Mutating a minibinder against a COQ10 START domain protein

The target, a coenzyme Q-binding protein COQ10 START domain-containing protein from Gammaproteobacteria: MEVFYKVCFTCSGGRCFYQSINSFFSESFKLTKKIVKEVVVNHSRSEVLNLIFAYENYSLFIPGCISSTKKEISKSKTQGKLVFSFLNKNYIFESLNQEIEDGLKMDQVSGPFKSFRSFWRVTSANNKTLINFTAEFDTNYVLGLIATDKRINSVADKIIAAFLARLS

The starting minibinder, 72 residues long: SLRLRLSGQRVELLFRITREGGRWKVVGAAIRTDPDTGEESLLLAETFYYSASMSVEDVARAAVAEMRRLLQ

The predicted pose of the binder on its target:
Amino acid sequence: MEVFYKVCFTCSGGRCFYQSINSFFSESFKLTKKIVKEVVVNHSRSEVLNLIFAYENYSLFIPGCISSTKKEISKSKTQGKLVFSFLNKNYIFESLNQEIEDGLKMDQVSGPFKSFRSFWRVTSANNKTLINFTAEFDTNYVLGLIATDKRINSVADKIIAAFLARLS
Amino acid sequence: SLRLRLSGQRVELLFRITREGGRWKVVGAAIRTDPDTGEESLLLAETFYYSASMSVEDVARAAVAEMRRLLQ
């Protein structure tokens, strides 16, 4: 059983004033997090896949991505290293990535999560391109506390928006 | 001091309180929001342990006090 407390305050002139104190009890406050995002674009499927596969370029346009590199392991298998900023702290994420016909699979091999896997799926329908991104990850106690659902979804939305802007 | 640097700042304390090994385990974090930009920053994260004889409300109160002391 877990209990969570949130306390907000503002400091002025050497004094701190509480603005809100909230306690909530969540049996379902899980270390496991899930993201599902889906967008439709007018760009071709190959244009979208090329952008997704070139993740060594993510630091050029993904907000919070400080560095990104890609090392070829074998045909369609690559090793990635991304450095992300979250709450002004840097996290190194190393992954094993699989480029497949309709997407990219990315699995953490070293990083801030207990486990992390994601999948980009890019399909065509009715002269449009459908982009589906899913991620599932487990956090440690500290990361699970600060990476709230609100913050996680905000980060995911900014990443998707950055992809859309880069395609234009 | 840290208090002067926090003047006008909004600070959010978050705590996860669980039972572990016959004690209360508290994982706490302090997050600052810049009033001009809205940028959030992790100031510190700490783990505390408290006697199982304390109520969870007393544990939370003690953890708040300790985090405030560390932010000084």

The binder's first strand pairs with a target strand, backbone to backbone: binder G8, V11, L13, F15 and I17 hydrogen-bond to target C11, F9, V7, Y5 and V3, respectively. Its other strands reach target Y141, V142 and I146 on a helix, and target L87 and N88 in a loop. Its second helix rests against target V3, Y5 and Y18.

All structures and binding effects here are computed, not measured. Each variant mutates the best binder so far, called the parent sequence.

What is your best estimate: does F15W with S41Y strengthen, weaken or preserve binding?

Prediction: It weakens binding. On the first strand, W15 keeps its backbone bond and packing with target Y5 and adds target V7. On the third, Y41 packs against target N88 where serine made a hydrogen bond. Either the added bulk or the lost bond could be responsible.

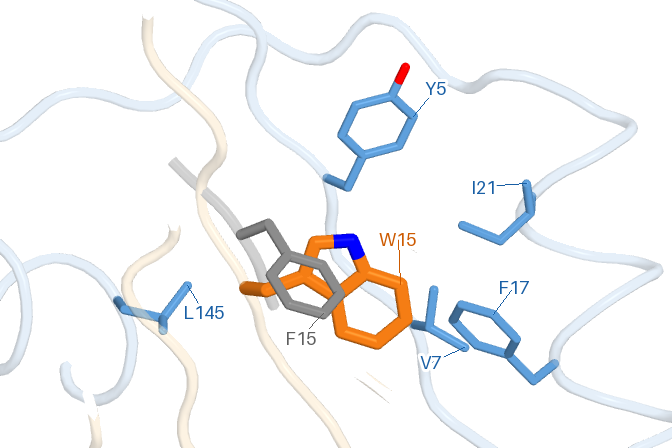
F15W near target Y5, V7 and I21, with the old side chain gray, the new one orange and target residues blue. The close-ups each come from a single predicted structure, whose polar contacts are dashed; the text counts only contacts that most of the models share.

Does G28P weaken or strengthen the binder's grip?

Prediction: It weakens it greatly. Binder G28, in the second strand, only grazes target L145, yet with proline no reliable complex emerges. Proline lacks a backbone NH and probably disrupts the binder's own sheet.

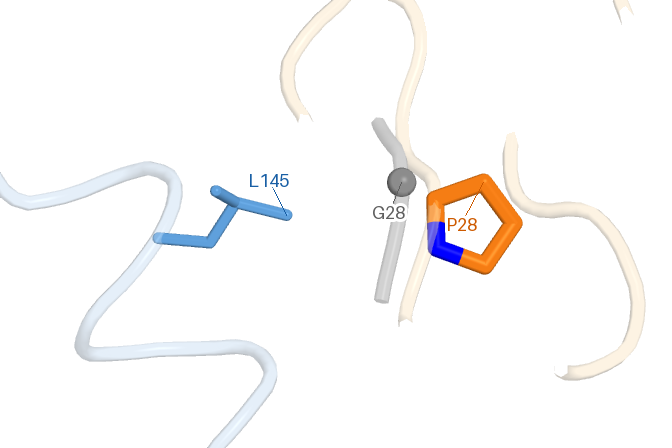
G28P beside target L145.

Does the variant with E12P and F15V lose or gain affinity?

Prediction: It loses a great deal, and its placement becomes uncertain. In the parent sequence, E12 touches target K6 and C8 and forms a salt bridge with target R151, while F15 covers target Y5. Proline may distort the pairing strand, and valine offers less surface, but their effects cannot be separated.

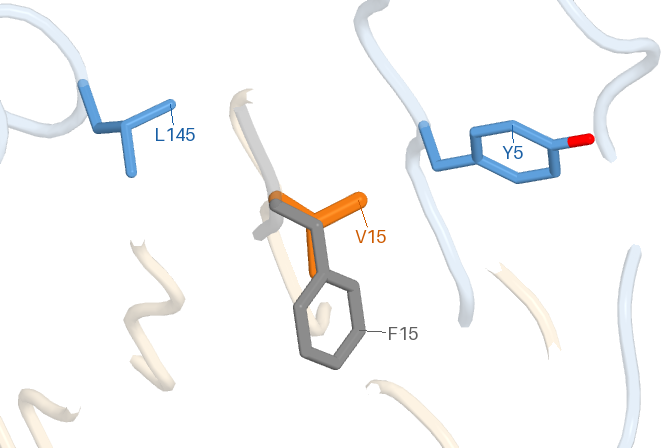
F15V with target Y5 and L145.

Would L4T, L14D and R16H together strengthen the grip?

Prediction: Yes, they strengthen binding, and this becomes the parent sequence. Position 4, in the first helix, has no steady target contact either way. On the first strand, D14 keeps leucine's contact with target L145 but stops packing against target K6. H16 replaces a salt bridge to target E2 with a hydrogen bond and still touches target F4, F29 and Y141. This variant alone cannot assign the credit.

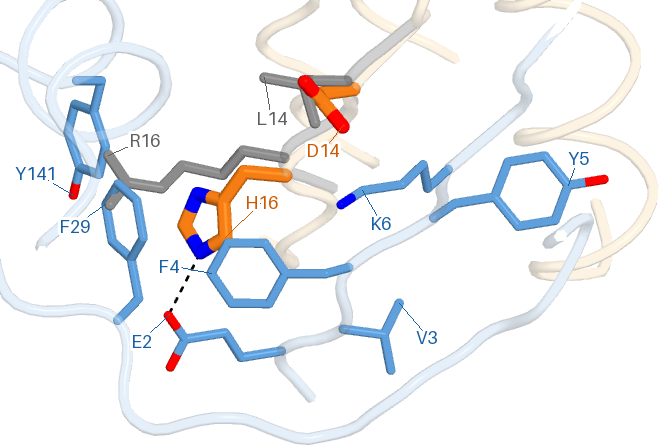
R16H and L14D among target E2, F4, K6, F29 and Y141.

Is L13Y with D14W an upgrade over the parent sequence?

Prediction: No, it's a downgrade. The strand pairing slips by two residues, so Y13 bonds to target F9 where leucine bonded to target V7. W14 adds target K6 and C8 to its contacts, but binder R3 and G8 lose their hydrogen bonds. The larger rings may not fit the original register.

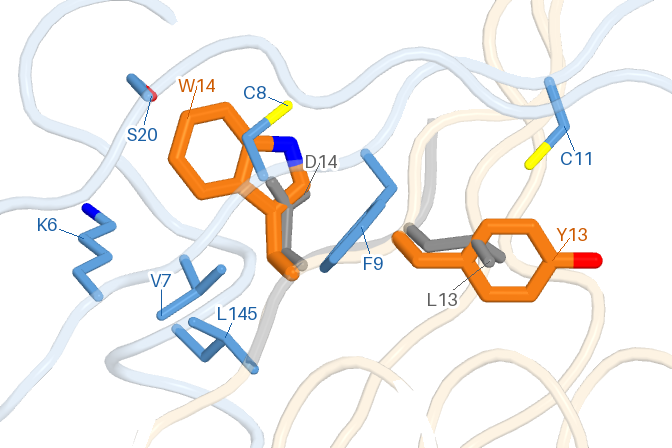
L13Y and D14W near target K6, C8, F9 and C11, with the old binder laid onto the new pose.

By your estimate, does I17M strengthen, weaken or preserve binding?

Prediction: It preserves binding, and the parent sequence stays. Methionine keeps this strand position's hold on target V3 and reaches target Y5 and F24. Contacts lost elsewhere with target Y141, L145 and I146 may offset that gain.

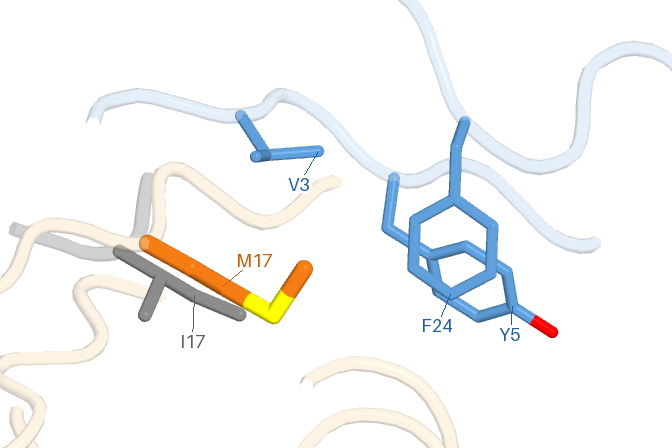
I17M with target V3, Y5 and F24.

Do T18Y and A60W loosen or tighten the grip?

Prediction: Neither, the grip is essentially unchanged. On the first strand, Y18 packs against target E2 and Y141, where threonine made only glancing contacts. On the second helix, W60 adds a hydrogen bond to target Y5 and exchanges target F24 for V7 and I21. The extra bulk brings no net benefit, and neither mutation is kept.

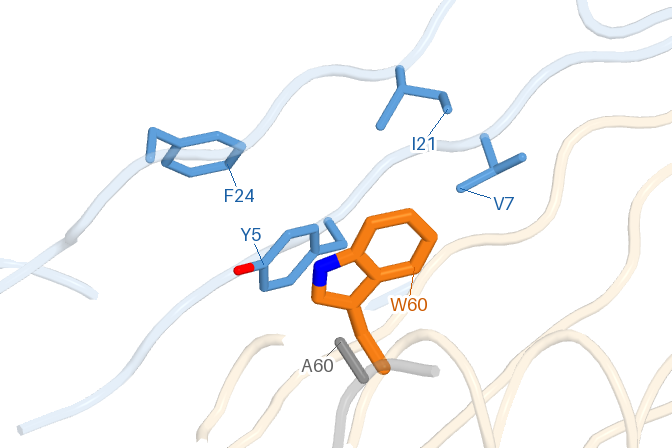
A60W with target Y5, V7, I21 and F24.

Does V56I lose or gain affinity relative to the parent sequence?

Prediction: Neither gain nor loss, so valine stays. This second-helix position keeps target F24 and swaps target M1 for V3, apparently an even trade of hydrophobic contacts.

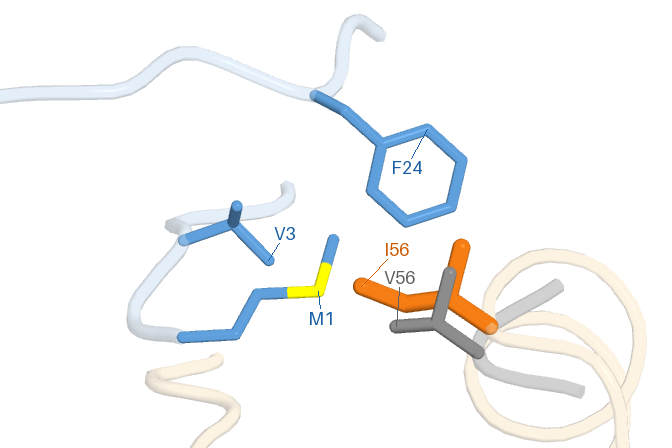
V56I with target M1, V3 and F24.

Would L42D with V64F strengthen binding?

Prediction: No, it weakens the grip severely, leaving no dependable pose. Binder L42, on the third strand, bonds to the backbone of target L87 and lies against target K89 and I146. Binder V64, on the second helix, touches target Y5. Aspartate may bury a charge, phenylalanine may crowd its neighbors, or both.

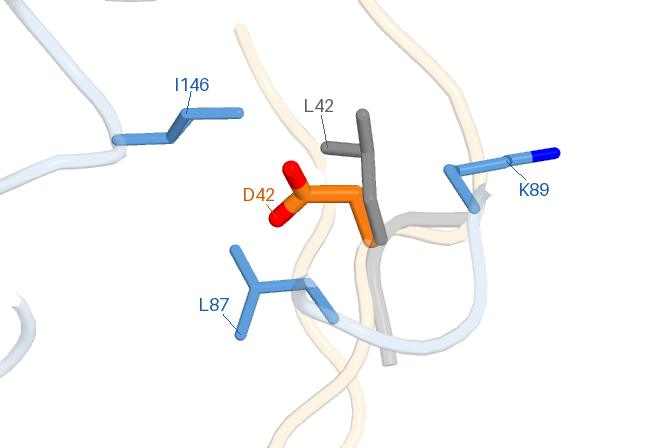
L42D near target L87, K89 and I146, with the variant laid onto the earlier design's pose.

Is V11F with R68I an upgrade for binding?

Prediction: No, it's a downgrade. F11 keeps its backbone bond to target F9, but its packing moves from that residue to target C11. On the second helix, I68 touches target F9, giving up arginine's hydrogen bond and packing with target Y18. Either exchange could be costly.

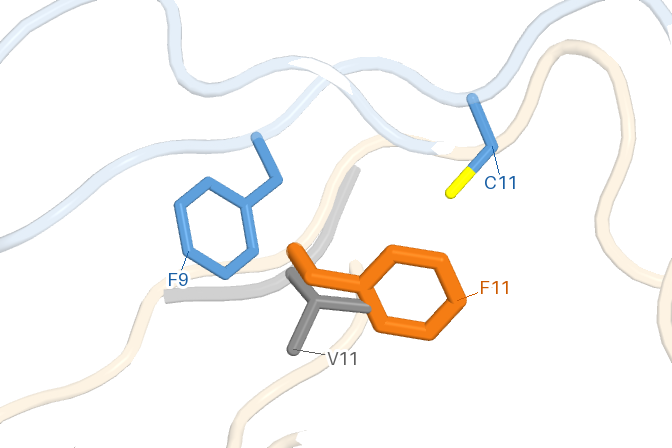
V11F with target F9 and C11.

Would you expect T4R with K25R to strengthen, weaken or preserve binding?

Prediction: It strengthens binding, and both mutations join the parent sequence. On the second strand, K25 only brushes target Y141, whereas R25 packs against it and forms a hydrogen bond. Arginine's flat guanidinium group suits a tyrosine partner. Binder R4 has no steady target contact, though an indirect contribution remains possible.

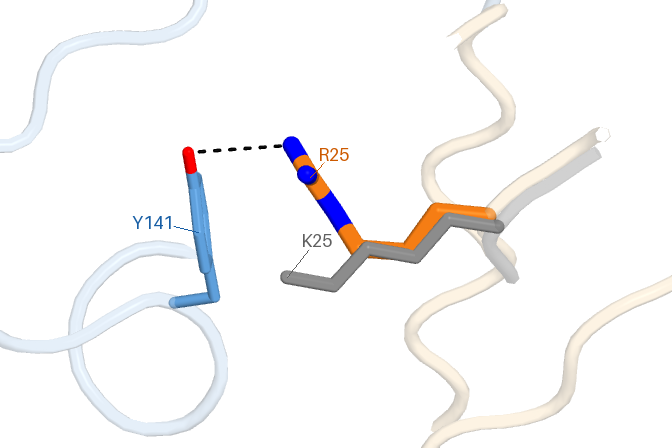
K25R beside target Y141.

Do F15K, V27F and L42D weaken or strengthen the grip?

Prediction: They weaken it drastically, and the binder cannot be placed with confidence. Three hydrophobic contacts change at once: binder F15 against target Y5, binder V27 against target Y141, V142 and L145, and binder L42 against target L87, K89 and I146. Two new charges and a bulky ring on the second strand are all plausible causes.

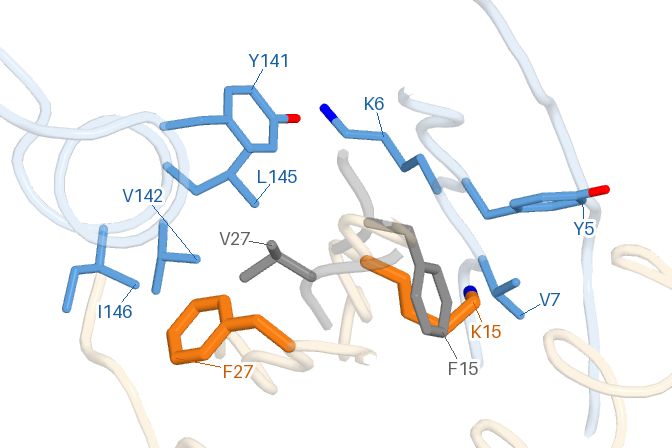
F15K and V27F near target Y5, Y141, V142 and L145.

Does the R19P variant lose or gain affinity?

Prediction: Neither, and arginine stays. A backbone bond to target M1 gives way to packing against it. Proline is probably tolerated because this is the very end of the paired stretch.

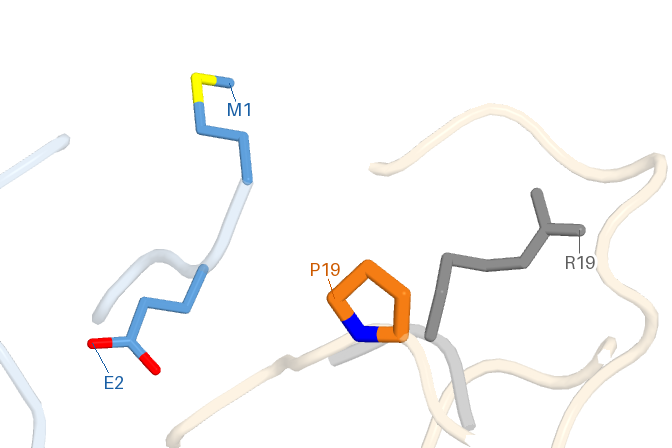
R19P with target M1 and E2.

Would R3F strengthen the binder's hold?

Prediction: No, binding stays roughly where it is, and the mutation is not kept. In the first helix, F3 still touches target G14 and R15 and adds target C11 and C16. This may just balance the loss of arginine's hydrogen bond to the target G14 backbone.

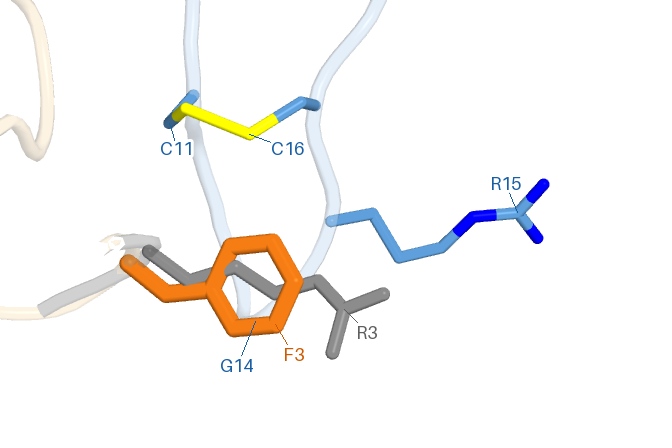
R3F with target C11, G14, R15 and C16.

Are R3Y, S7A and E57K together an upgrade?

Prediction: No, it's a sideways move, and the parent sequence stands. Y3 makes the same trade as phenylalanine. Loop residue A7, like serine, scarcely reaches the target. On the second helix, K57 touches target F24 as glutamate does, suggesting that charge matters little there.

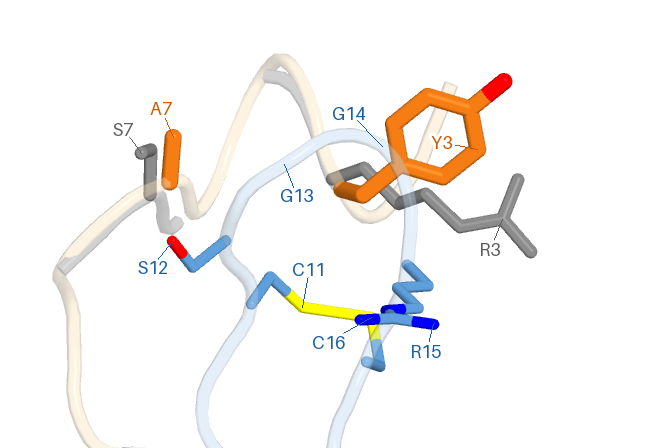
R3Y and S7A near target C11, S12, G14, R15 and C16.

What is your estimate for H16Q: stronger, weaker or unchanged binding?

Prediction: Stronger, and Q16 enters the parent sequence. Glutamine keeps the packing against target F4 and F29 but gives up histidine's contacts with target E2. The contacts do not explain the improvement.

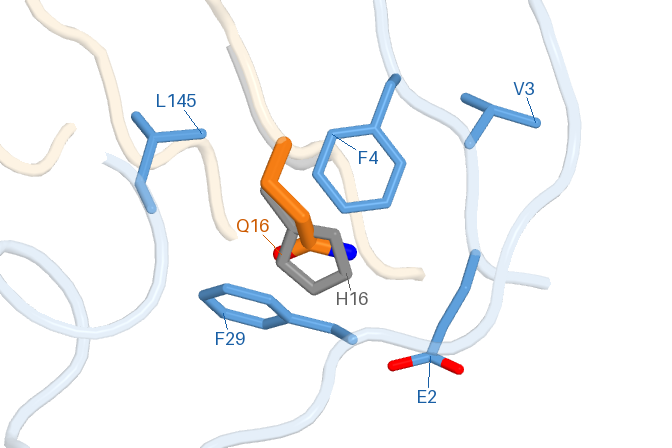
H16Q with target E2, F4 and F29.

Does D14L weaken or strengthen the grip?

Prediction: It weakens it greatly, so aspartate stays. D14 only skims target Y5, K6 and L145, whereas leucine packs against the latter two. Aspartate may offer a favorable charge near target K6, or leucine may unsettle nearby packing, since binder V27 loses target L145. This isolated reversal suggests that L14D contributes to the earlier gain.

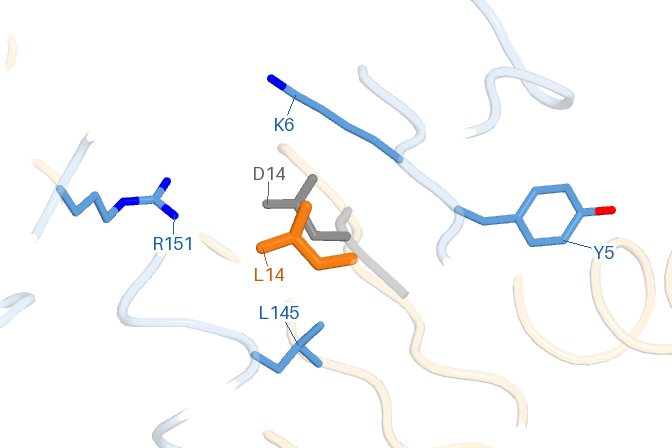
D14L with target Y5, K6, L145 and R151.

The best design, predicted to bind far better than the start, carries L4R, L14D, R16Q and K25R: SLRRRLSGQRVELDFQITREGGRWRVVGAAIRTDPDTGEESLLLAETFYYSASMSVEDVARAAVAEMRRLLQ

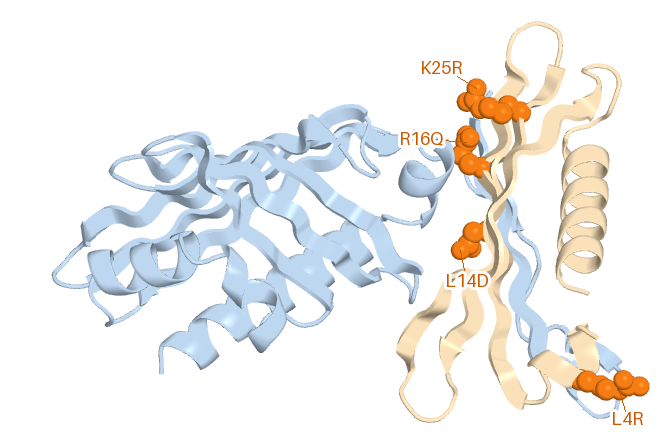
The final complex, with the target pale blue, the binder pale orange and side chains that differ from the start as orange spheres.

So what does this target want? The predictions favor a binder strand paired in register through G8, V11, L13, F15 and I17, with hydrophobic side chains facing target F9, Y5 and V3. They favor keeping binder V27 and L42 hydrophobic against the target's helix and loop, although neither is tested alone. The clearest preferences are polar: aspartate over leucine at binder position 14, and glutamine over histidine at 16. Arginine at 25, beside target Y141, probably helps too.

The predictions disfavor proline at binder position 28 and, on evidence from combined mutations, proline at 12, aspartate at 42, replacement of F15, and large rings at 11, 13 or 14. Extra hydrophobic bulk at 3, 18, 56 or 60 brings no predicted gain, so touching more of this target is not enough.